A phenylalanine on one of the target's helices forms the center of this site, flanked by aliphatic side chains and bordered by loops with both polar and aromatic residues. The target is 2-amino-4-hydroxy-6-hydroxymethyldihydropteridine pyrophosphokinase from Helicobacter, an enzyme of folate biosynthesis, and the binder is a nanobody of 123 residues. All structures and binding changes here come from computational prediction, not from experiments.

Target sequence: MRALYFSYFFPYQRSIDSKLPYTITLGIGGNVGDCKRCFMHLWRWFMRNKNFSILSTSPIYQNPPFGYKNQNDFYNATITLATRLGVCEIFGLVFYLERRFGRPKKRAFKNAPRKLDLDIIFFNDLILKRPYLKIPHSKWHQRESVLVPLFLEYLTQKRWK

Starting nanobody: QVQLQESGGGLVQAGSSLRLACAATGSISNINATGWYRQAPGKQRGMVAIILLDVFIEYADSVKGRFTISRDNAKNTVYLQMNSLKPEDTATYYCHAQSLSYANGRVTITEYWGQGTQVTVSS

Backbone model:
Amino acid sequence: MRALYFSYFFPYQRSIDSKLPYTITLGIGGNVGDCKRCFMHLWRWFMRNKNFSILSTSPIYQNPPFGYKNQNDFYNATITLATRLGVCEIFGLVFYLERRFGRPKKRAFKNAPRKLDLDIIFFNDLILKRPYLKIPHSKWHQRESVLVPLFLEYLTQKRWK
Amino acid sequence: QVQLQESGGGLVQAGSSLRLACAATGSISNINATGWYRQAPGKQRGMVAIILLDVFIEYADSVKGRFTISRDNAKNTVYLQMNSLKPEDTATYYCHAQSLSYANGRVTITEYWGQGTQVTVSS
């Protein structure tokens, strides 16, 4: 099923500019448990962390699973942050946050349901092409789970101005 | 650059149907949203229907159940089928497209507009 959800903090737009030097965009997703609540906890984590300022978020986009179809729909959003952390620090942090909010379970199979996925979509104007990390995200222009929330994040900003 | 060309407008009686078409040409590979807006004299331009990424369709409440948006990707053309037309549907109808790009550390939405086609619905 495809649906949009407009909830507290998704979407969100900060009214005051940040002084932090770097702008990053993360894709967030999940399809196990209460994903909307998980996204709210992640939002609060960034709000409490002095290394970050939340600039904006998208609405939450429910969409069908890709690949293994015997699983729940995915919930996806984007979050755009200002930060003082560098790309290597953000890369490590993504793994930490996935563990913190998406408590690991025994692996059943490839592409098994996940409570939380985090992807780095953009990091400033950085272009990075490593086997384990590509920025911009290699599929950002192709995947609806990234493009729909990303487009709505920036479309909402334009319409409100 | 993207160019949008509308067609299919005209003068019709209330209860009639019209089909608007909008053909896109130019750098069209990056168009993420297409749709229709309308503006009646003395009113602000408003959304009528939008297709986002060929997977999400949204309508204004005033046209739900009467209007249908569709897209032919082979022809790069978006259509608006307007059924059960009412005098309040009288407006200039504009084709609209948006693309999302990322350059120089910024996400940019570029909007493209057609010239508009007049739809007039008489009693």

Residues are numbered sequentially along each chain, not by an antibody scheme. At the start, the central target residue, Phe151, touches all three binder loops: Asn32 and Ala33 in CDR1, Leu52 in CDR2, and Gln98 and Leu100 in CDR3. Each candidate is made from the best design so far, called the current lead, and compared with it.

## Candidate 1: Leu53Ile

Here Leu53Ile keeps predicted binding steady. The binder's Leu53, in CDR2, rests against the target's helical residues Leu147 and Val148, and isoleucine touches the same pair. The two side chains match in size and hydrophobicity, so this surface seems indifferent to where the branch sits. Leu53 stays.

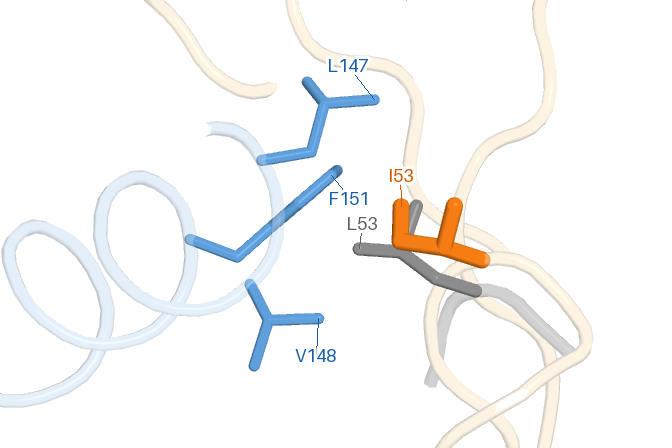
Leu53Ile beside the target's Leu147, Val148 and Phe151, with the old side chain in gray, the new one in orange and target residues in blue. Throughout, dashed lines are the polar contacts of just the one model drawn; some don't hold up in repeat predictions, and the text doesn't count them.

## Candidate 2: Leu52Lys

With Leu52Lys, the binder is predicted to rank below the current lead. Leu52 in CDR2 lies against the target's Phe151 and Leu152, whereas the lysine variant cannot be placed on the target with confidence. A plausible cause is that lysine brings a charge, which needs water or a partner, onto a nonpolar patch. The mutation is dropped.

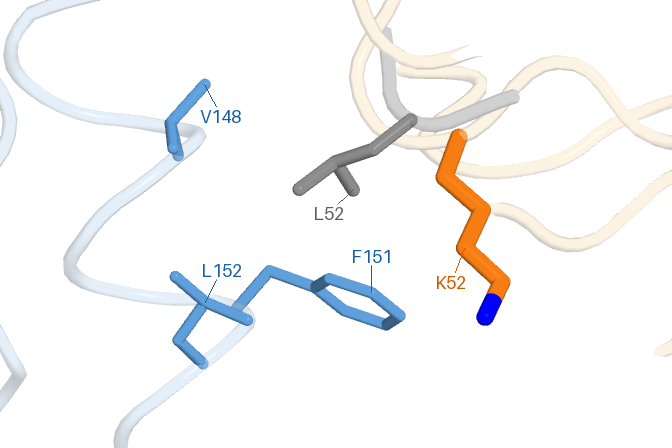
Leu52Lys with the target's Val148, Phe151 and Leu152.

## Candidate 3: Phe56Leu and Tyr102Arg

Two changes are made to the binder: Phe56Leu and Tyr102Arg. The predicted outcome for binding is essentially no change. In CDR2, Leu56 keeps the contact that phenylalanine makes with the target's Leu4. In CDR3, Tyr102 touches the target's Phe122, Pro136 and Trp140 and hydrogen-bonds to the backbone of Asn124.

Arginine keeps Phe122 and the hydrogen bond, gives up Pro136 and Trp140, and forms a salt bridge with the target's Asp125. The backbones of binder residues Asn104 and Gly105 also gain hydrogen bonds to Asp125. New polar contacts may offset the lost packing, though the two mutations cannot be judged separately. Neither is kept.

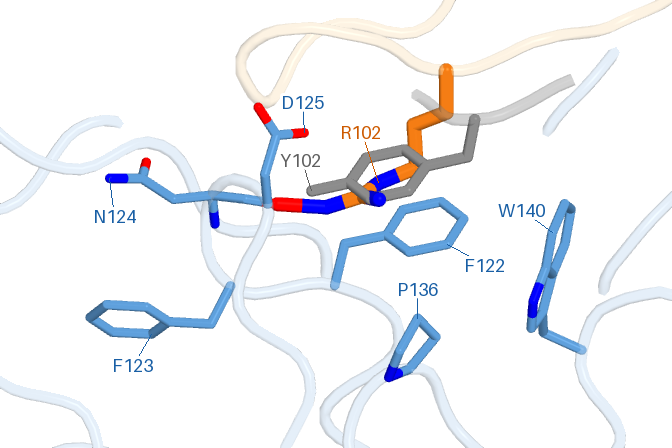
Tyr102Arg among the target's Phe122, Asn124, Asp125, Pro136 and Trp140.

## Candidate 4: Phe56Tyr

For binding to the target, Phe56Tyr is predicted to be inconsequential. Tyrosine retains the contact with the target's Leu4 and also reaches Tyr61, while the binder's Leu53 loses touch with Val148. There appears to be room for the added hydroxyl, but no net benefit from it. Phe56 stays.

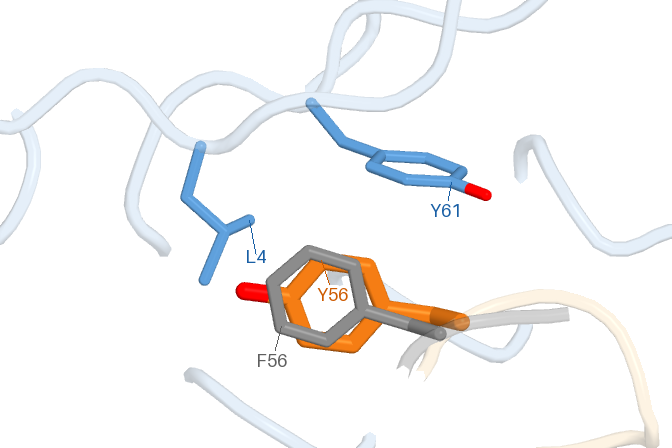
Phe56Tyr next to the target's Leu4 and Tyr61.

## Candidate 5: Val107Ile

The Val107Ile variant is expected to bind much like the current lead. Val107 in CDR3 contacts the target's Phe122 and Tyr154. The slightly longer isoleucine keeps Phe122 and exchanges Tyr154 for Leu150, which looks like an even trade of hydrophobic partners. Valine is retained.

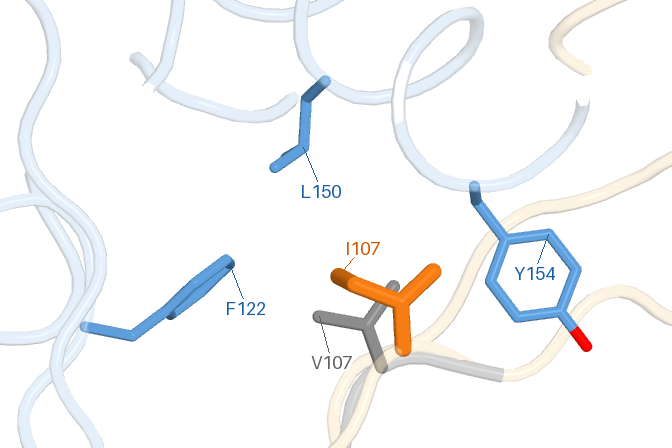
Val107Ile with the target's Phe122, Leu150 and Tyr154.

## Candidate 6: Ser29Tyr

Here Ser29Tyr leaves predicted binding about where it is. Neither serine nor tyrosine at this CDR1 position makes a lasting contact with the target, so the large ring presumably has nothing to work with. The mutation is not carried forward.

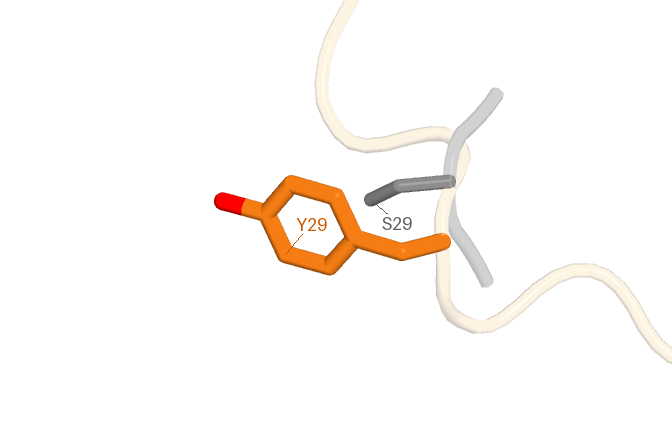
Ser29Tyr, with no target residue near enough to be drawn.

## Candidate 7: Leu52Gln and Leu53His

With Leu52Gln and Leu53His, the binder falls below the current lead in predicted binding. Together the two CDR2 leucines cover the target's Leu147, Val148, Phe151 and Leu152. Their polar replacements yield no reliable binding arrangement, probably because this stretch offers their side chains little to hydrogen-bond with. That agrees with the lysine result at position 52, although the share due to each mutation is unknown. Both leucines stay.

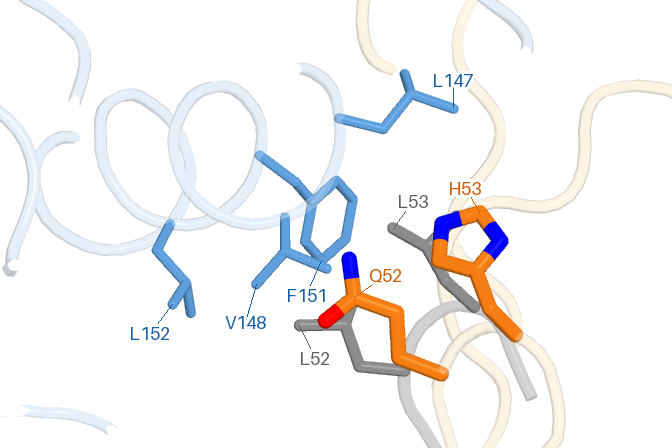
Leu52Gln and Leu53His laid onto the earlier design's pose, beside the target's Leu147, Val148, Phe151 and Leu152.

## Candidate 8: Gly105Arg

A change is made to the binder: Gly105Arg. The predicted outcome for binding is an improvement. Gly105 in CDR3 only grazes the target's Asn124 and Asp125. Arginine lies along Asn124 and hydrogen-bonds to the backbone of the target's Pro21, while its own backbone bonds to Asp125. A long side chain ending in hydrogen-bond donors seems well suited to linking these two target loops.

Contacts shift elsewhere too. The binder's Asn32 moves from Phe151 to Leu147, Ala33 loses Phe151, Leu53 exchanges Val148 for Glu144, and Phe56 picks up Val148. The gain may therefore include some resettling of the whole nanobody. This candidate becomes the current lead.

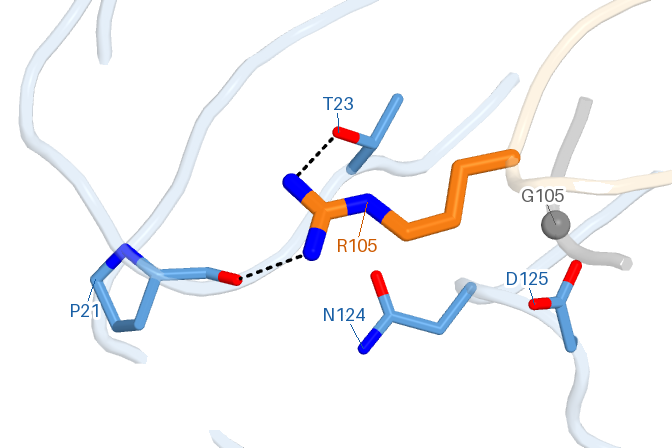
Gly105Arg with the target's Pro21, Thr23, Asn124 and Asp125.

## Candidate 9: Tyr102Leu and Arg106Ala

For binding to the target, Tyr102Leu with Arg106Ala is predicted to be very harmful. In the current lead, Tyr102 sits against the target's Phe122, Asn124 and Trp140 and hydrogen-bonds to the Asn124 backbone, while Arg106 has no regular partner on the target. The variant's position on the target is left uncertain.

Leucine is shorter than tyrosine and its side chain cannot hydrogen-bond, whereas the arginine tolerated in candidate 3 has both reach and donors. This makes position 102 the likelier cause, but Arg106 could matter indirectly. Both mutations are discarded.

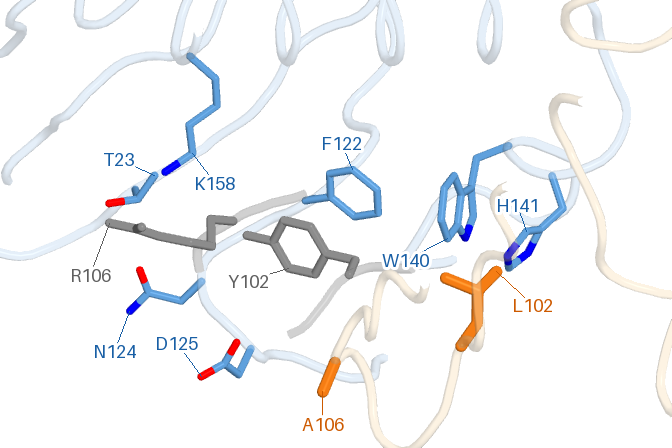
Tyr102Leu and Arg106Ala laid onto the earlier design's pose, with target residues including Phe122, Asn124, Asp125 and Trp140.

## Candidate 10: Leu53Glu and Val55Glu

The variant carrying Leu53Glu and Val55Glu is predicted to be a far weaker binder than the current lead. In CDR2, Leu53 touches the target's Glu144 and Leu147, and Val55 touches Arg2 and Glu144. No dependable placement emerges for the double glutamate. Although Arg2 might welcome an acid, both new charges would lie near Glu144, and repulsion together with lost nonpolar packing is a reasonable explanation. Neither mutation is kept.

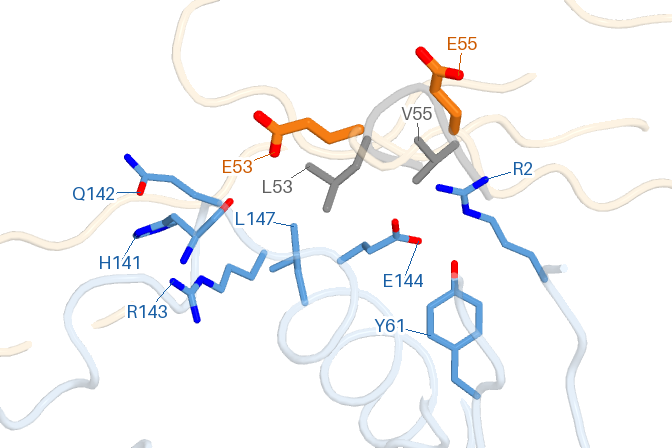
Leu53Glu and Val55Glu laid onto the earlier design's pose, with target residues including Arg2, Glu144 and Leu147.

## Candidate 11: Val55Ser

Here Val55Ser raises predicted binding. Serine keeps valine's contacts with the target's Arg2 and Glu144, adds a hydrogen bond to Glu144, and bonds to Arg2 through its backbone. A small neutral hydroxyl probably suits these charged neighbors better than valine's methyl groups, and it avoids the repulsion a glutamate could bring. Ser55 joins Arg105 in the current lead.

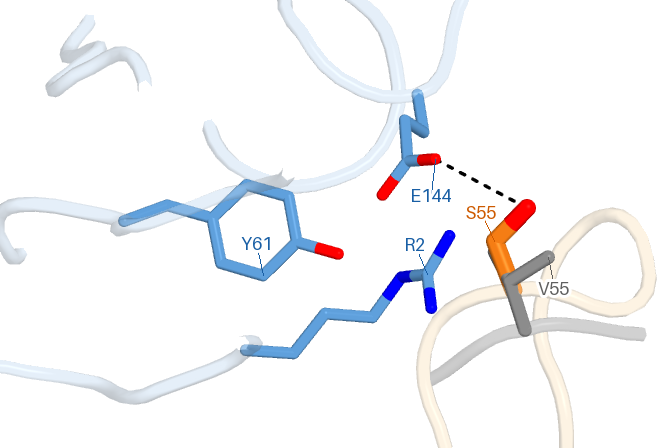
Val55Ser with the target's Arg2, Tyr61 and Glu144.

## Candidate 12: Ile57Thr and Asn104His

With Ile57Thr and Asn104His, the binder is predicted to rank above the current lead. Position 57 in CDR2 makes no consistent target contact as either residue. In CDR3, His104 forms the same backbone hydrogen bond to the target's Asp125 as asparagine does. The contacts do not explain the gain, and neither mutation can be credited alone. Both are carried forward.

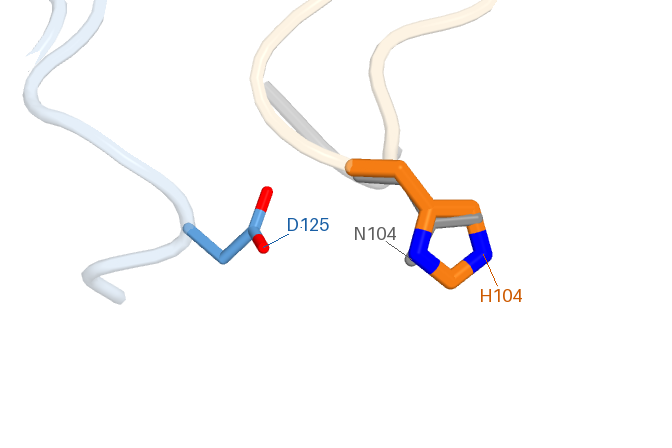
Asn104His beside the target's Asp125.

## Candidate 13: His104Phe

A change is made to the binder: His104Phe. Predicted binding comes out about the same. The bond to the target's Asp125 persists, as it comes from the backbone, and the binder's Val107 regains contact with Phe122. Since a nonpolar ring does about as well, histidine's polar atoms seem unnecessary here. His104 stays.

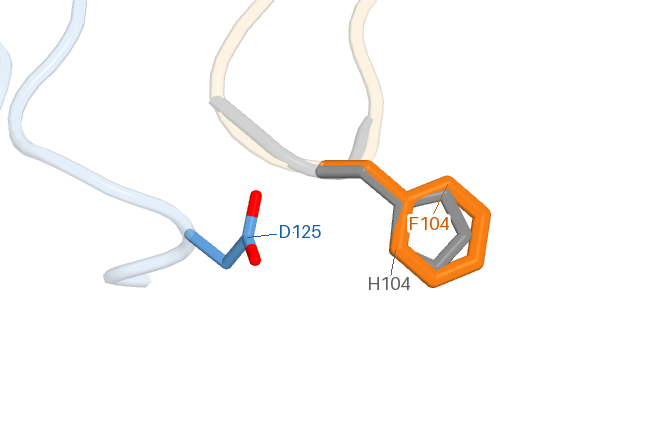
His104Phe beside the target's Asp125.

## Candidate 14: Thr108Val

For binding to the target, Thr108Val is computed to make little difference. The mutation replaces a hydroxyl with a methyl group and preserves the branched shape. Neither version of this CDR3 residue engages the target steadily, which fits the result. Threonine is retained.

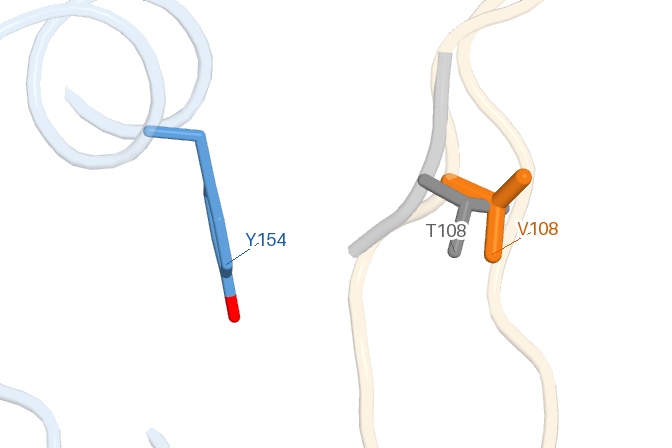
Thr108Val near the target's Tyr154.

## Candidate 15: Leu53Tyr and Phe56Ile

The variant with Leu53Tyr and Phe56Ile is expected to bind far more weakly than the current lead. Tyr53 keeps the target's Glu144 but loses Leu147. Phe56 by now spans the target's Leu4, Tyr61, Val148 and Trp160, and isoleucine reaches only Leu4 and Tyr61.

The disturbance spreads through CDR2. The binder's Leu52 loses Val148, Ser55 loses both its packing and its hydrogen bond with Glu144, and Asp54 comes close to the like charge of Glu144. New CDR1 contacts, an Asn30 hydrogen bond to the target's His141 and Asn32 against Phe151, evidently do not compensate. Extra bulk at 53 and less at 56 may together unseat the loop. Both mutations are dropped.

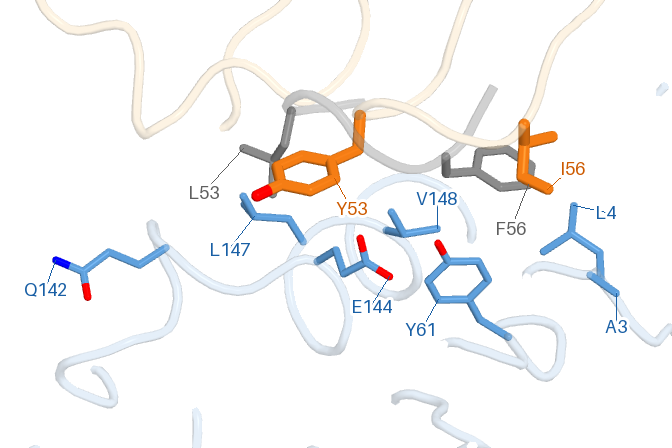
Leu53Tyr and Phe56Ile with target residues including Leu4, Tyr61, Glu144, Leu147 and Val148.

## The final design

The best design is candidate 12, which carries Val55Ser, Ile57Thr, Asn104His and Gly105Arg. Its predicted binding is far better than that of the starting nanobody, and its modelled interface is moderately confident.

Final nanobody: QVQLQESGGGLVQAGSSLRLACAATGSISNINATGWYRQAPGKQRGMVAIILLDSFTEYADSVKGRFTISRDNAKNTVYLQMNSLKPEDTATYYCHAQSLSYAHRRVTITEYWGQGTQVTVSS

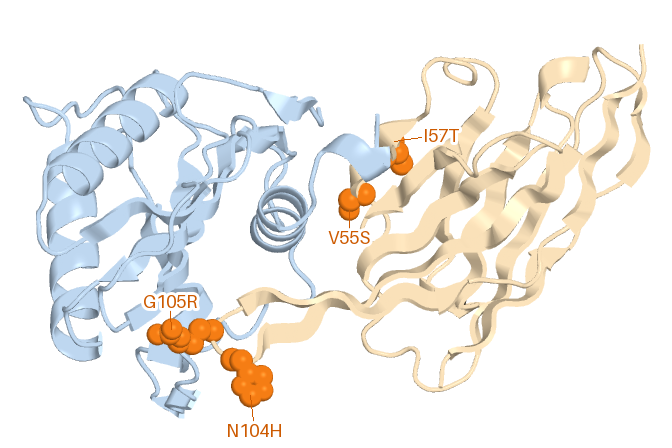
The whole final complex, with the target in pale blue, the binder in pale orange and the side chains that differ from the start as orange spheres.

## What this target wants

The predictions favor a largely hydrophobic center around the target's Phe151, covered by the binder's Ala33, Ile50, Leu52, Gln98, Leu100 and Ile109. They support leucine at 52, leucine or isoleucine at 53, and valine or isoleucine at 107. At 56, phenylalanine spans the target's Leu4, Tyr61, Val148 and Trp160, although tyrosine, and leucine in a paired change, are tolerated in the starting design.

At the edges, the predictions favor well-placed hydrogen bonds. Serine at 55 pairs with the target's Glu144, and arginine at 105 reaches the Pro21 backbone. Position 102 appears to need a long side chain that can lie on Phe122 and bond to the Asn124 backbone. The backbones of 104 and 105 hold Asp125, and histidine or phenylalanine serves at 104, with the benefit of His104 seen only alongside Thr57.

The predictions argue against lysine at 52, polar residues at both 52 and 53, and added acids near the target's Glu144. They also disfavor Tyr53 with Ile56, and Leu102 with Ala106, though these paired changes leave individual blame open. The mutations tried at 29 and 108, which lack steady target contacts, offer no predicted gain.